# Nanobody design against non-histone chromosomal protein 6

A phenylalanine on one of the target's helices was the most distinctive residue of this site, ringed by several side chains of the starting nanobody (VHH). The target was non-histone chromosomal protein 6. All structures and binding outcomes described here were computed, not measured.

Target sequence: MPKASAKTSKSKGRGAEKKKKDPNAPKRGLSAYMFFANEQRENVREENPGISFGQVGKVLGDRWKALSEKQREPYEKKAATDKKRYEDEKAKYNAQEDDEDSG

Starting nanobody: QLQLVESGGGLVQAGGSLRLSCTASGSLWEAGWFRQGPGKEREFVASIYWYDGKTYYVDSVKGRFTISRDNAKNTLYLQMNSLKSEDTAVYYCAALSESGGGFEDHWGKGTRVTVSS

Co-folded model of the target and the binder:
Amino acid sequence: MPKASAKTSKSKGRGAEKKKKDPNAPKRGLSAYMFFANEQRENVREENPGISFGQVGKVLGDRWKALSEKQREPYEKKAATDKKRYEDEKAKYNAQEDDEDSG
Amino acid sequence: QLQLVESGGGLVQAGGSLRLSCTASGSLWEAGWFRQGPGKEREFVASIYWYDGKTYYVDSVKGRFTISRDNAKNTLYLQMNSLKSEDTAVYYCAALSESGGGFEDHWGKGTRVTVSS
């Protein structure tokens, strides 16, 4: 139950400027389509020797649209899990920046 | 608009090495290199998936070329070793970005590589 969160921070370089890019910021979760695409990309390449990767993307999009709702379900579950991972990491990241001004 | 800017092309002797770079202005799913030699169609050279770093190569460059990425700089590289005259081409950086349940392809202007024998 101990909570020690004393902050003595001072604003540095604040204003209307957007925040600098932080390579340690959590990455957003992948969509269900992205999990499908990552899983199926090798199959598309094997089935289509010499296919350009722009055409790989088109084939993957067409296959995703052809799936039934039940066939999409495993990818929806992966996306939900990854969304929770992102939210957990984001909460930790934001906690390290408690002194951040709003807006 | 995702922008791709290549650099590193030039004239090099057969057997030599060259490194190409491509800096992207936005998020990528897959990025890679294509090339177009004189009188030839554009052909795939190598690609890398941004998410997990898995790579693919055309057979003619395996063992000689290495594709890599730097996530922090959002930059794609192609290290080309043991260059041959048949590697002479304009090399294009290309990438796929996610767009509305699909992918959108993007191309750089190209960088010229000339391998002299």
């Amino acid at each position: 139950m101990p909570k020690a969160s004393a902050k003595t921070s001072k604003s540095k370089g604040r204003g209307a400027e957007k925040k600098k890019k932080d390579p340690n910021a959590p990455k957003r979760g992948l969509s269900a389509y992205m999990f499908f695409a990552n899983e199926q990309r090798e199959n598309v390449r094997e089935e289509n020797p010499g296919i350009s990767f722009g055409q790989v993307g088109k084939v993957l999009g067409d296959r995703w649209k052809a799936l039934s709702e039940k066939q999409r379900e495993p990818y929806e579950k992966k996306a939900a899990t990854d969304k929770k991972r992102y939210e957990d990491e984001k909460a930790k990241y934001n906690a390290q920046e408690d002194d951040e001004d709003s807006g | 608009q995702l922008q791709l800017v290549e650099s590193g092309g030039g004239l090099v002797q057969a057997g030599g090495s060259l490194r190409l770079s491509c800096t992207a202005s936005g998020s990528l799913w897959e990025a890679g290199w294509f090339r177009q030699g004189p009188g030839k169609e554009r052909e795939f050279v190598a690609s890398i998936y941004w998410y997990d770093g898995k790579t693919y190569y055309v057979d003619s460059v395996k063992g000689r070329f290495t594709i890599s990425r730097d996530n922090a700089k959002n930059t794609l590289y192609l290290q080309m070793n043991s260059l041959k005259s048949e590697d002479t081409a304009v090399y294009y950086c290309a990438a796929l970005s996610e767009s509305g349940g699909g992918f959108e392809d993007h191309w750089g202007k190209g960088t010229r590589v000339t391998v002299s024998s």

Residues are numbered sequentially along each chain, not by an antibody scheme. Besides that phenylalanine, Phe53, the target offered a nonpolar patch (Tyr33, Met34, Ala37, Gly57 and Leu60) and a polar helix face (Asn38, Arg41, Glu42 and Arg45). A script chose the edits, all in the binder, and each step was made from and compared with the working design, the best one so far.

Step 1. Glu30→Trp with Gly102→Met decreased predicted affinity. Binder Glu30 had formed a salt bridge with target Arg45 and rested against target Phe53, while binder Gly102 only grazed target Tyr33. The variant could not be placed reliably on the target, so neither enlargement could be singled out as the cause.

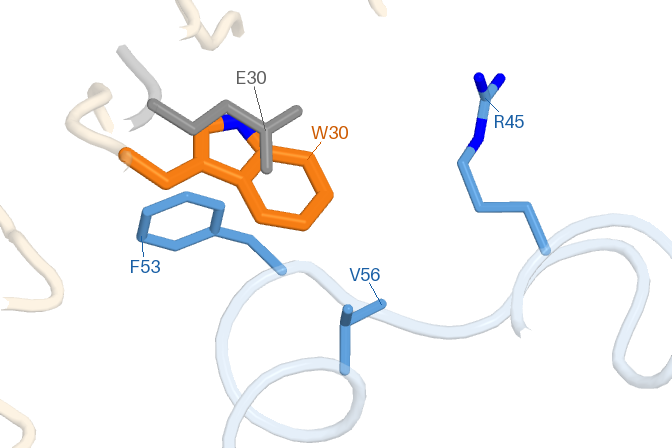
Glu30→Trp near target Arg45, Phe53 and Val56, with the old side chain in gray, the new one in orange and target residues in blue. Only one of the repeated predictions is pictured each time, with dashes for its possible hydrogen bonds; the text goes by what most predictions agree on, which may be fewer bonds.

Step 2. Predicted affinity decreased with Tyr56→Glu. The tyrosine had hydrogen-bonded to target Glu42 and lain against both that residue and target Arg45. No dependable binding geometry emerged for the glutamate, though an acid beside Glu42 may have been repelled.

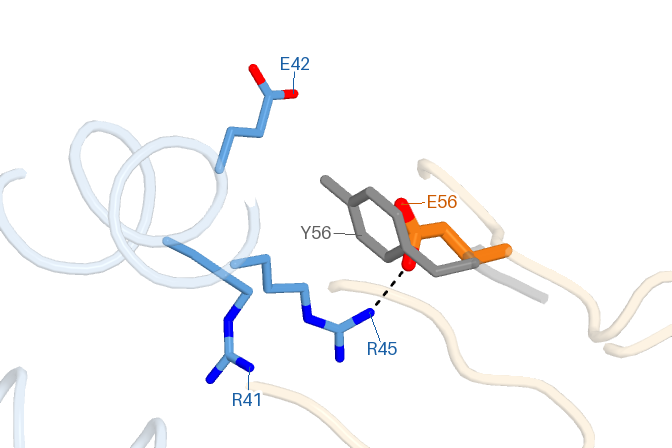
Tyr56→Glu beside target Arg41, Glu42 and Arg45.

Step 3. Leu96→Phe led to a decrease in predicted affinity. The leucine had sat against target Phe53, and with the ring in its place the binder's position became uncertain. A larger, more rigid side chain may have fitted this spot less well.

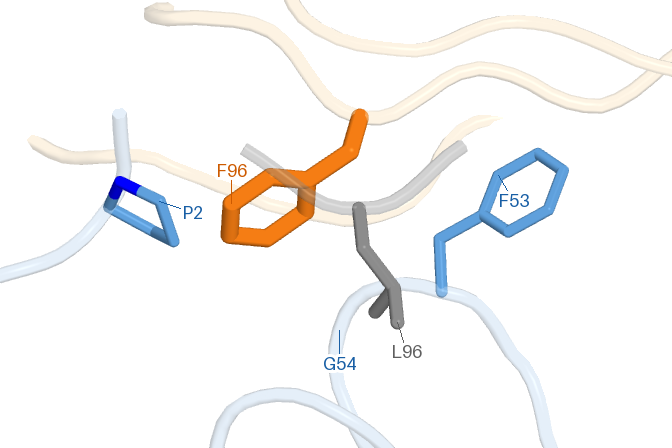
Leu96→Phe with target Pro2, Phe53 and Gly54.

Step 4. Phe103→Met with Asp105→Leu increased predicted affinity, and both edits entered the working design. The methionine kept the phenylalanine's contacts with target Tyr33, Met34 and Gly57 but gave up Ala37 and Leu60. The aspartate had made no lasting contact, whereas the leucine reached target Phe53, and binder Trp29 also picked up target Val56. Extra nonpolar cover for Phe53 was a plausible reason, although neither edit was tested alone.

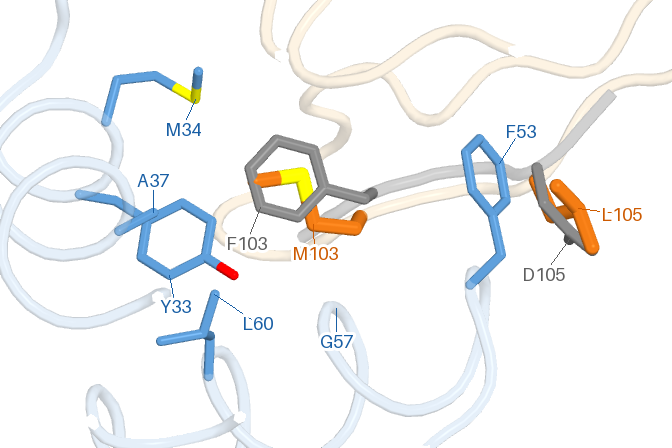
Phe103→Met and Asp105→Leu among target Tyr33, Met34, Ala37, Phe53, Gly57 and Leu60.

Step 5. With Tyr56→Arg, predicted affinity increased, and the edit was carried forward. The arginine lay against target Arg45 as the tyrosine had, but it lost the hydrogen bond to target Glu42 and brought two positive charges together. These contacts did not explain the gain.

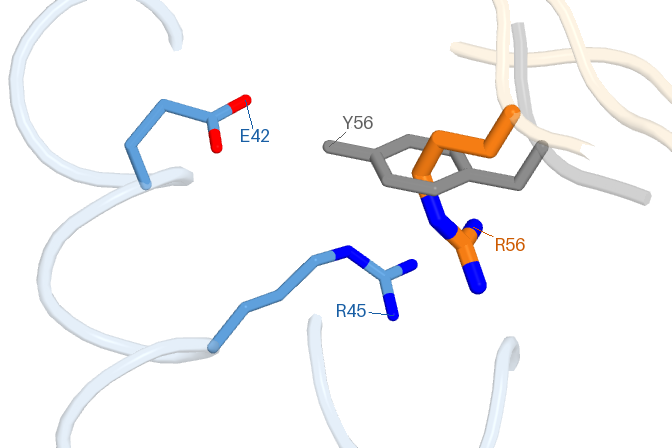
Tyr56→Arg next to target Glu42 and Arg45.

Step 6. Met103→His left predicted affinity about the same, so the methionine stayed. The histidine preserved the contacts with target Tyr33, Met34 and Gly57, reached target Leu60 and added a hydrogen bond to Tyr33. The cost of taking a polar ring out of water may have offset what it added.

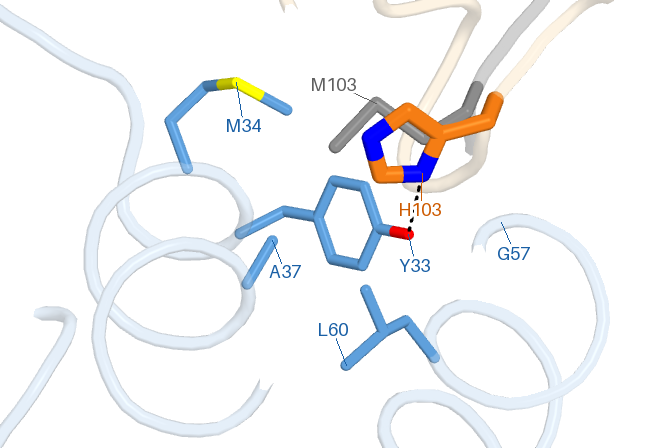
Met103→His among target Tyr33, Met34, Ala37, Gly57 and Leu60.

Step 7. Predicted affinity hardly moved with Ala31→Val and Asp52→Glu, and neither was kept. Valine, like alanine, only brushed target Phe53, and the longer acid retained the salt bridge to target Arg41. Nearby, binder Glu30 also paired with Arg41, binder Tyr49 gained a hydrogen bond and packing with target Glu42, and binder Tyr51 left target Asn38. Either acid seemed to serve at position 52.

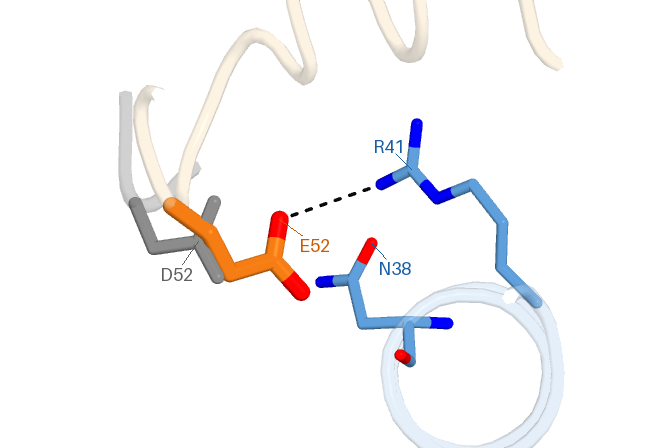
Asp52→Glu with target Asn38 and Arg41.

Step 8. Asp52→Tyr with Lys54→Asp caused a large decrease in predicted affinity. The tyrosine leaned on target Asn38 and could not maintain the salt bridge to target Arg41. Binder Asp54 formed its own bridge to Arg41, where the lysine had presented a like charge, but it also sat near the negative target Glu42, and the binder shifted on the target. Moving the acid along the loop apparently did not replace it at position 52.

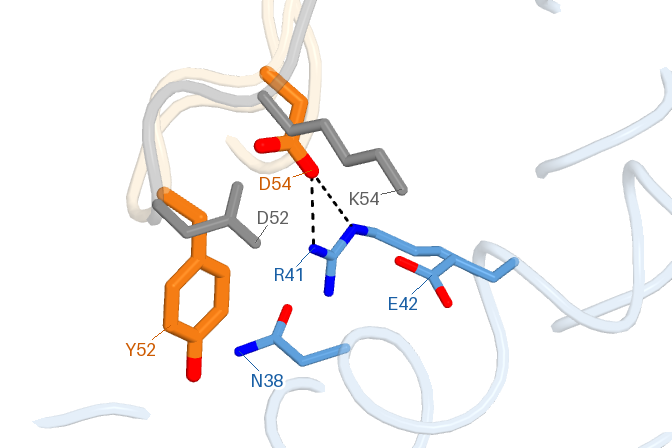
Asp52→Tyr and Lys54→Asp facing target Asn38, Arg41 and Glu42.

Step 9. After Tyr49→Arg and Leu96→Phe, predicted affinity decreased sharply. The arginine traded the tyrosine's hydrogen bond to target Arg45 for a salt bridge with target Glu42, and put a positive charge against target Arg41. The phenylalanine touched target Gly54 and Gly57 as well as Phe53. Among other rearrangements, Arg41 switched partners from binder Asp52 to binder Glu30, and binder Trp29 and Tyr51 each lost a packing contact. Both edits may have contributed, since Leu96→Phe had already been unfavorable alone.

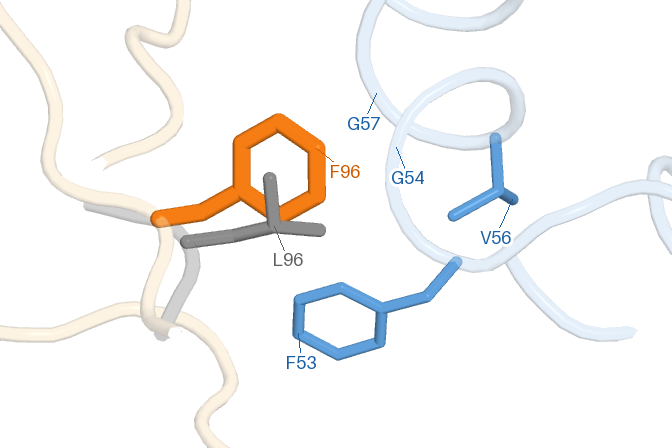
Leu96→Phe beside target Phe53, Gly54, Val56 and Gly57.

Step 10. Tyr49→Gln decreased predicted affinity. Glutamine reproduced the tyrosine's packing against target Arg41 and its hydrogen bond to target Arg45, so the visible differences lay elsewhere. Binder Asp52 lost its bridge to Arg41, and binder Tyr51 came away from target Asn38. New salt bridges, from binder Glu30 to Arg41 and from binder Arg56 to target Glu42, did not compensate. The aromatic ring may have helped hold Arg41 toward Asp52.

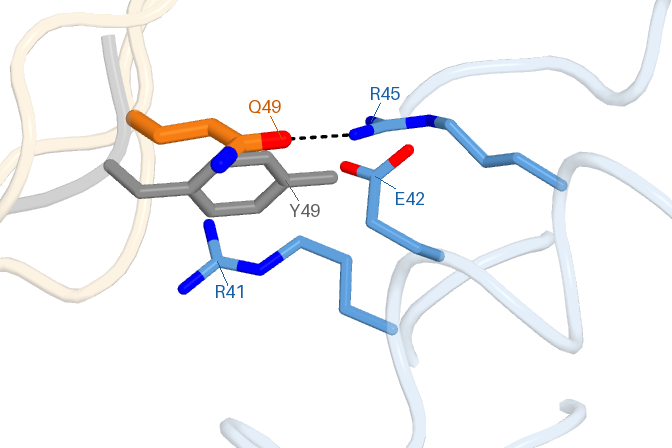
Tyr49→Gln with target Arg41, Glu42 and Arg45.

Step 11. The pair Ser47→Met and Tyr51→His brought a decrease in predicted affinity. Methionine kept the serine's contact with target Phe53 and extended to target Arg45, which lost its packing with binder Arg56. Histidine still met target Asn38 but fell short of target Leu30. Target Arg41 again exchanged binder Asp52 for binder Glu30, and either edit could have been responsible.

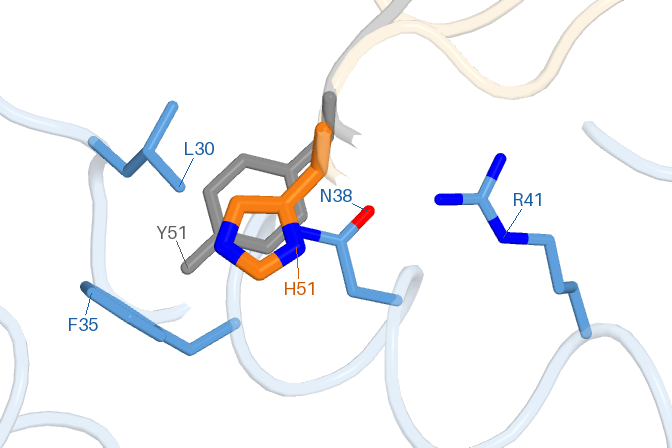
Tyr51→His near target Leu30, Phe35, Asn38 and Arg41.

Step 12. When Asp52→Tyr was combined with Glu98→Tyr, predicted affinity decreased greatly. Binder Tyr52 touched target Asn38 instead of bridging to target Arg41, which paired with binder Glu30. Binder Tyr98 stayed against target Tyr33 and Met34 but lacked the glutamate's hydrogen bond to target Ser31. Losing these two polar links probably mattered, though their shares could not be separated.

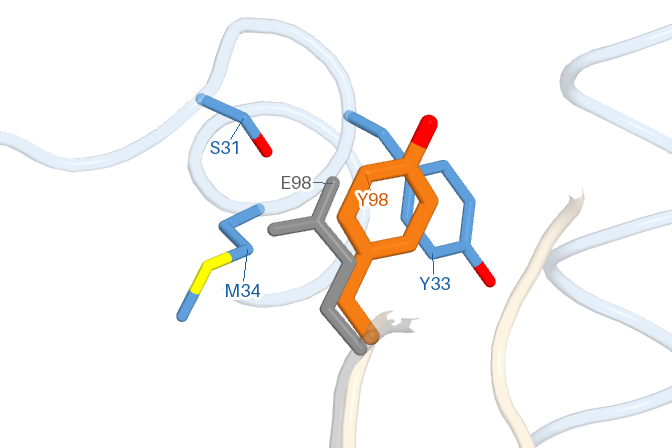
Glu98→Tyr beside target Ser31, Tyr33 and Met34.

Step 13. Trp29→Phe and Glu30→Leu together increased predicted affinity and joined the working design. The smaller ring occupied the same place among target Met34, Ala37, Arg41 and Leu60, no longer reaching Val56 and touching Asn38 without the former hydrogen bond. The leucine gave up the salt bridge to target Arg45 but stayed on target Phe53, which binder Ala94 now also contacted. A more nonpolar surround for Phe53 may have outweighed the lost polar bonds, but the gain belonged to the pair.

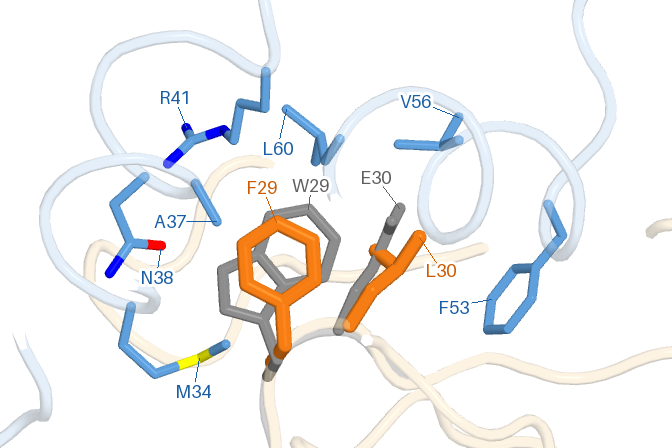
Trp29→Phe and Glu30→Leu among target Met34, Ala37, Asn38, Arg41, Phe53, Val56 and Leu60.

Step 14. Arg56→Tyr with Leu105→Gln made no appreciable difference to predicted affinity and was not adopted. The tyrosine removed the like-charge pairing with target Arg45 and hydrogen-bonded to both Arg45 and target Glu42, while glutamine touched target Phe53 as leucine had. Either both positions were tolerant in this design or the two effects cancelled.

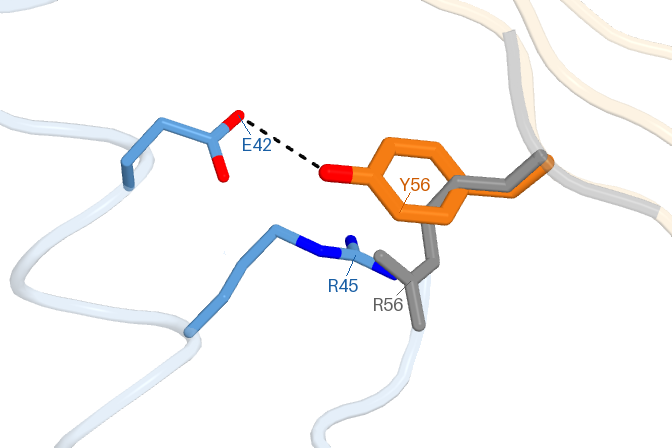
Arg56→Tyr next to target Glu42 and Arg45.

Step 15. Predicted affinity was essentially unchanged by Ser99→Arg, and the serine remained. Neither side chain made a persistent contact with the target, which probably explained the indifference. Binder Met103 lost its contact with target Met34 at no evident cost.

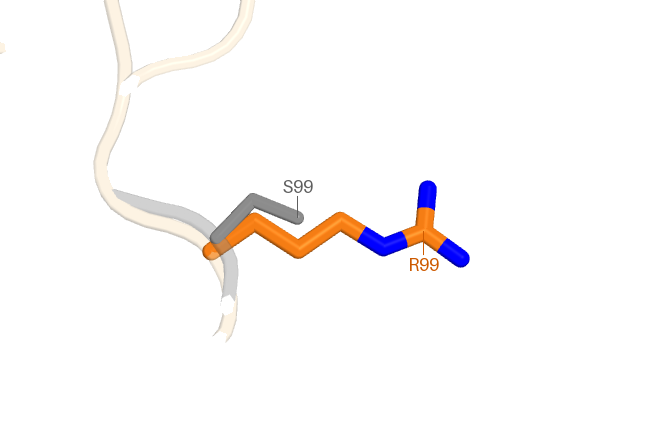
Ser99→Arg, with no target residue close enough to be drawn.

Step 16. Tyr51→Met with Arg56→Trp produced a large decrease in predicted affinity. Methionine held on to target Asn38 but lost target Leu30, and tryptophan took over the packing against target Arg45. Binder Leu30 and Leu96 gained contact with target Val56, and binder Tyr49 hydrogen-bonded to the backbone of target Arg41. These modest changes did not account for the size of the loss.

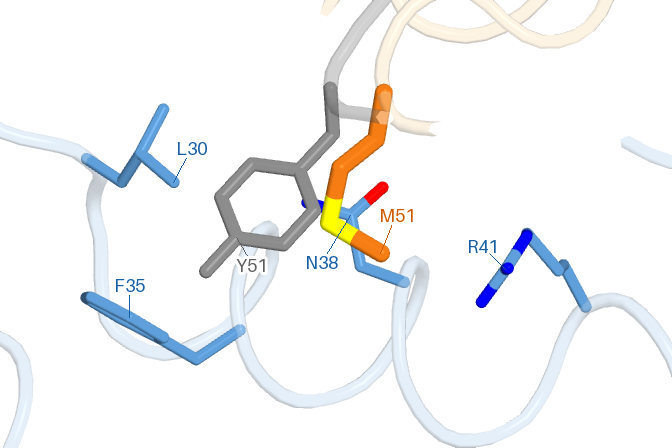
Tyr51→Met near target Leu30, Phe35, Asn38 and Arg41.

Step 17. With Phe29→Val and Gly102→Gln, predicted affinity decreased steeply. The phenylalanine had spanned target Met34, Ala37, Asn38, Arg41 and Leu60, while the glycine had scarcely reached target Tyr33. The variant had no trustworthy modelled position. Valine was probably too short to replace the ring, but both variants that replaced binder Gly102 ended this way, so the glycine may have mattered too.

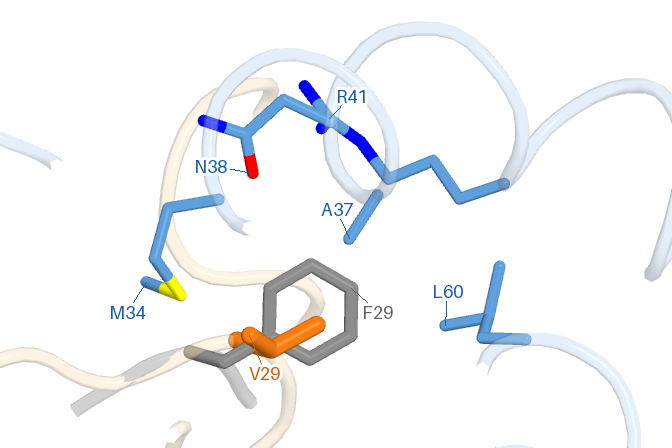
Phe29→Val among target Met34, Ala37, Asn38, Arg41 and Leu60.

Step 18. Tyr51→Ile with Arg56→Tyr kept predicted affinity roughly level, and the working design stood. Isoleucine touched target Asn38 but not target Leu30, and the new tyrosine lay against target Arg45 without the arginine's charge. Losing the contact with target Leu30 was therefore unlikely to be the whole explanation for steps 11 and 16.

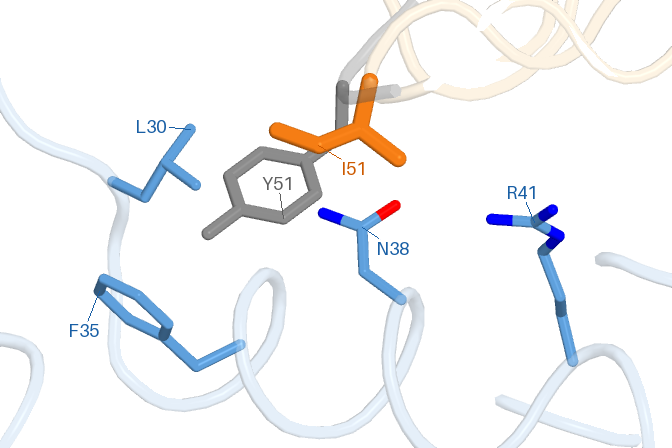
Tyr51→Ile near target Leu30, Phe35, Asn38 and Arg41.

The best design overall came from step 13 and carried Trp29→Phe, Glu30→Leu, Tyr56→Arg, Phe103→Met and Asp105→Leu. Its predicted affinity showed a large increase over the start, and its interface was modelled with confidence.

Final nanobody: QLQLVESGGGLVQAGGSLRLSCTASGSLFLAGWFRQGPGKEREFVASIYWYDGKTRYVDSVKGRFTISRDNAKNTLYLQMNSLKSEDTAVYYCAALSESGGGMELHWGKGTRVTVSS

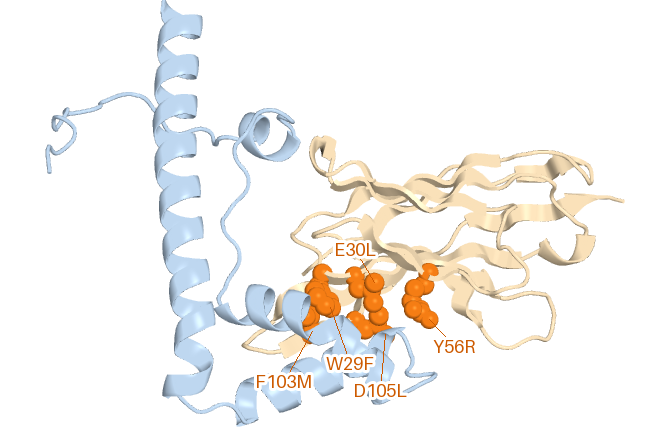
The whole final complex, with the target in pale blue, the binder in pale orange and the side chains that differ from the start as orange spheres.

The predictions favored a mostly nonpolar collar around target Phe53, supplied by binder Leu30, Phe34, Ser47, Ala94, Leu96 and Leu105. On the patch around target Met34, they favored an aromatic ring at binder position 29, phenylalanine in the best design, with methionine or histidine at 103 and Glu98 hydrogen-bonding to target Ser31. On the polar face, they favored binder Tyr49 against target Arg41 and an acid at binder position 52 bridging to that arginine. Predicted affinity decreased in every variant seen to lose this bridge, even when another acid took over.

Binder position 56 did best with arginine in the one direct comparison, although tyrosine was tolerated in later paired edits, as was isoleucine at 51. The single edits to avoid were glutamate at 56, phenylalanine at 96 and glutamine at 49. On the weaker evidence of paired edits, the predictions also disfavored tyrosine at 52, valine at 29, replacing Gly102, and combining methionine at 51 with tryptophan at 56.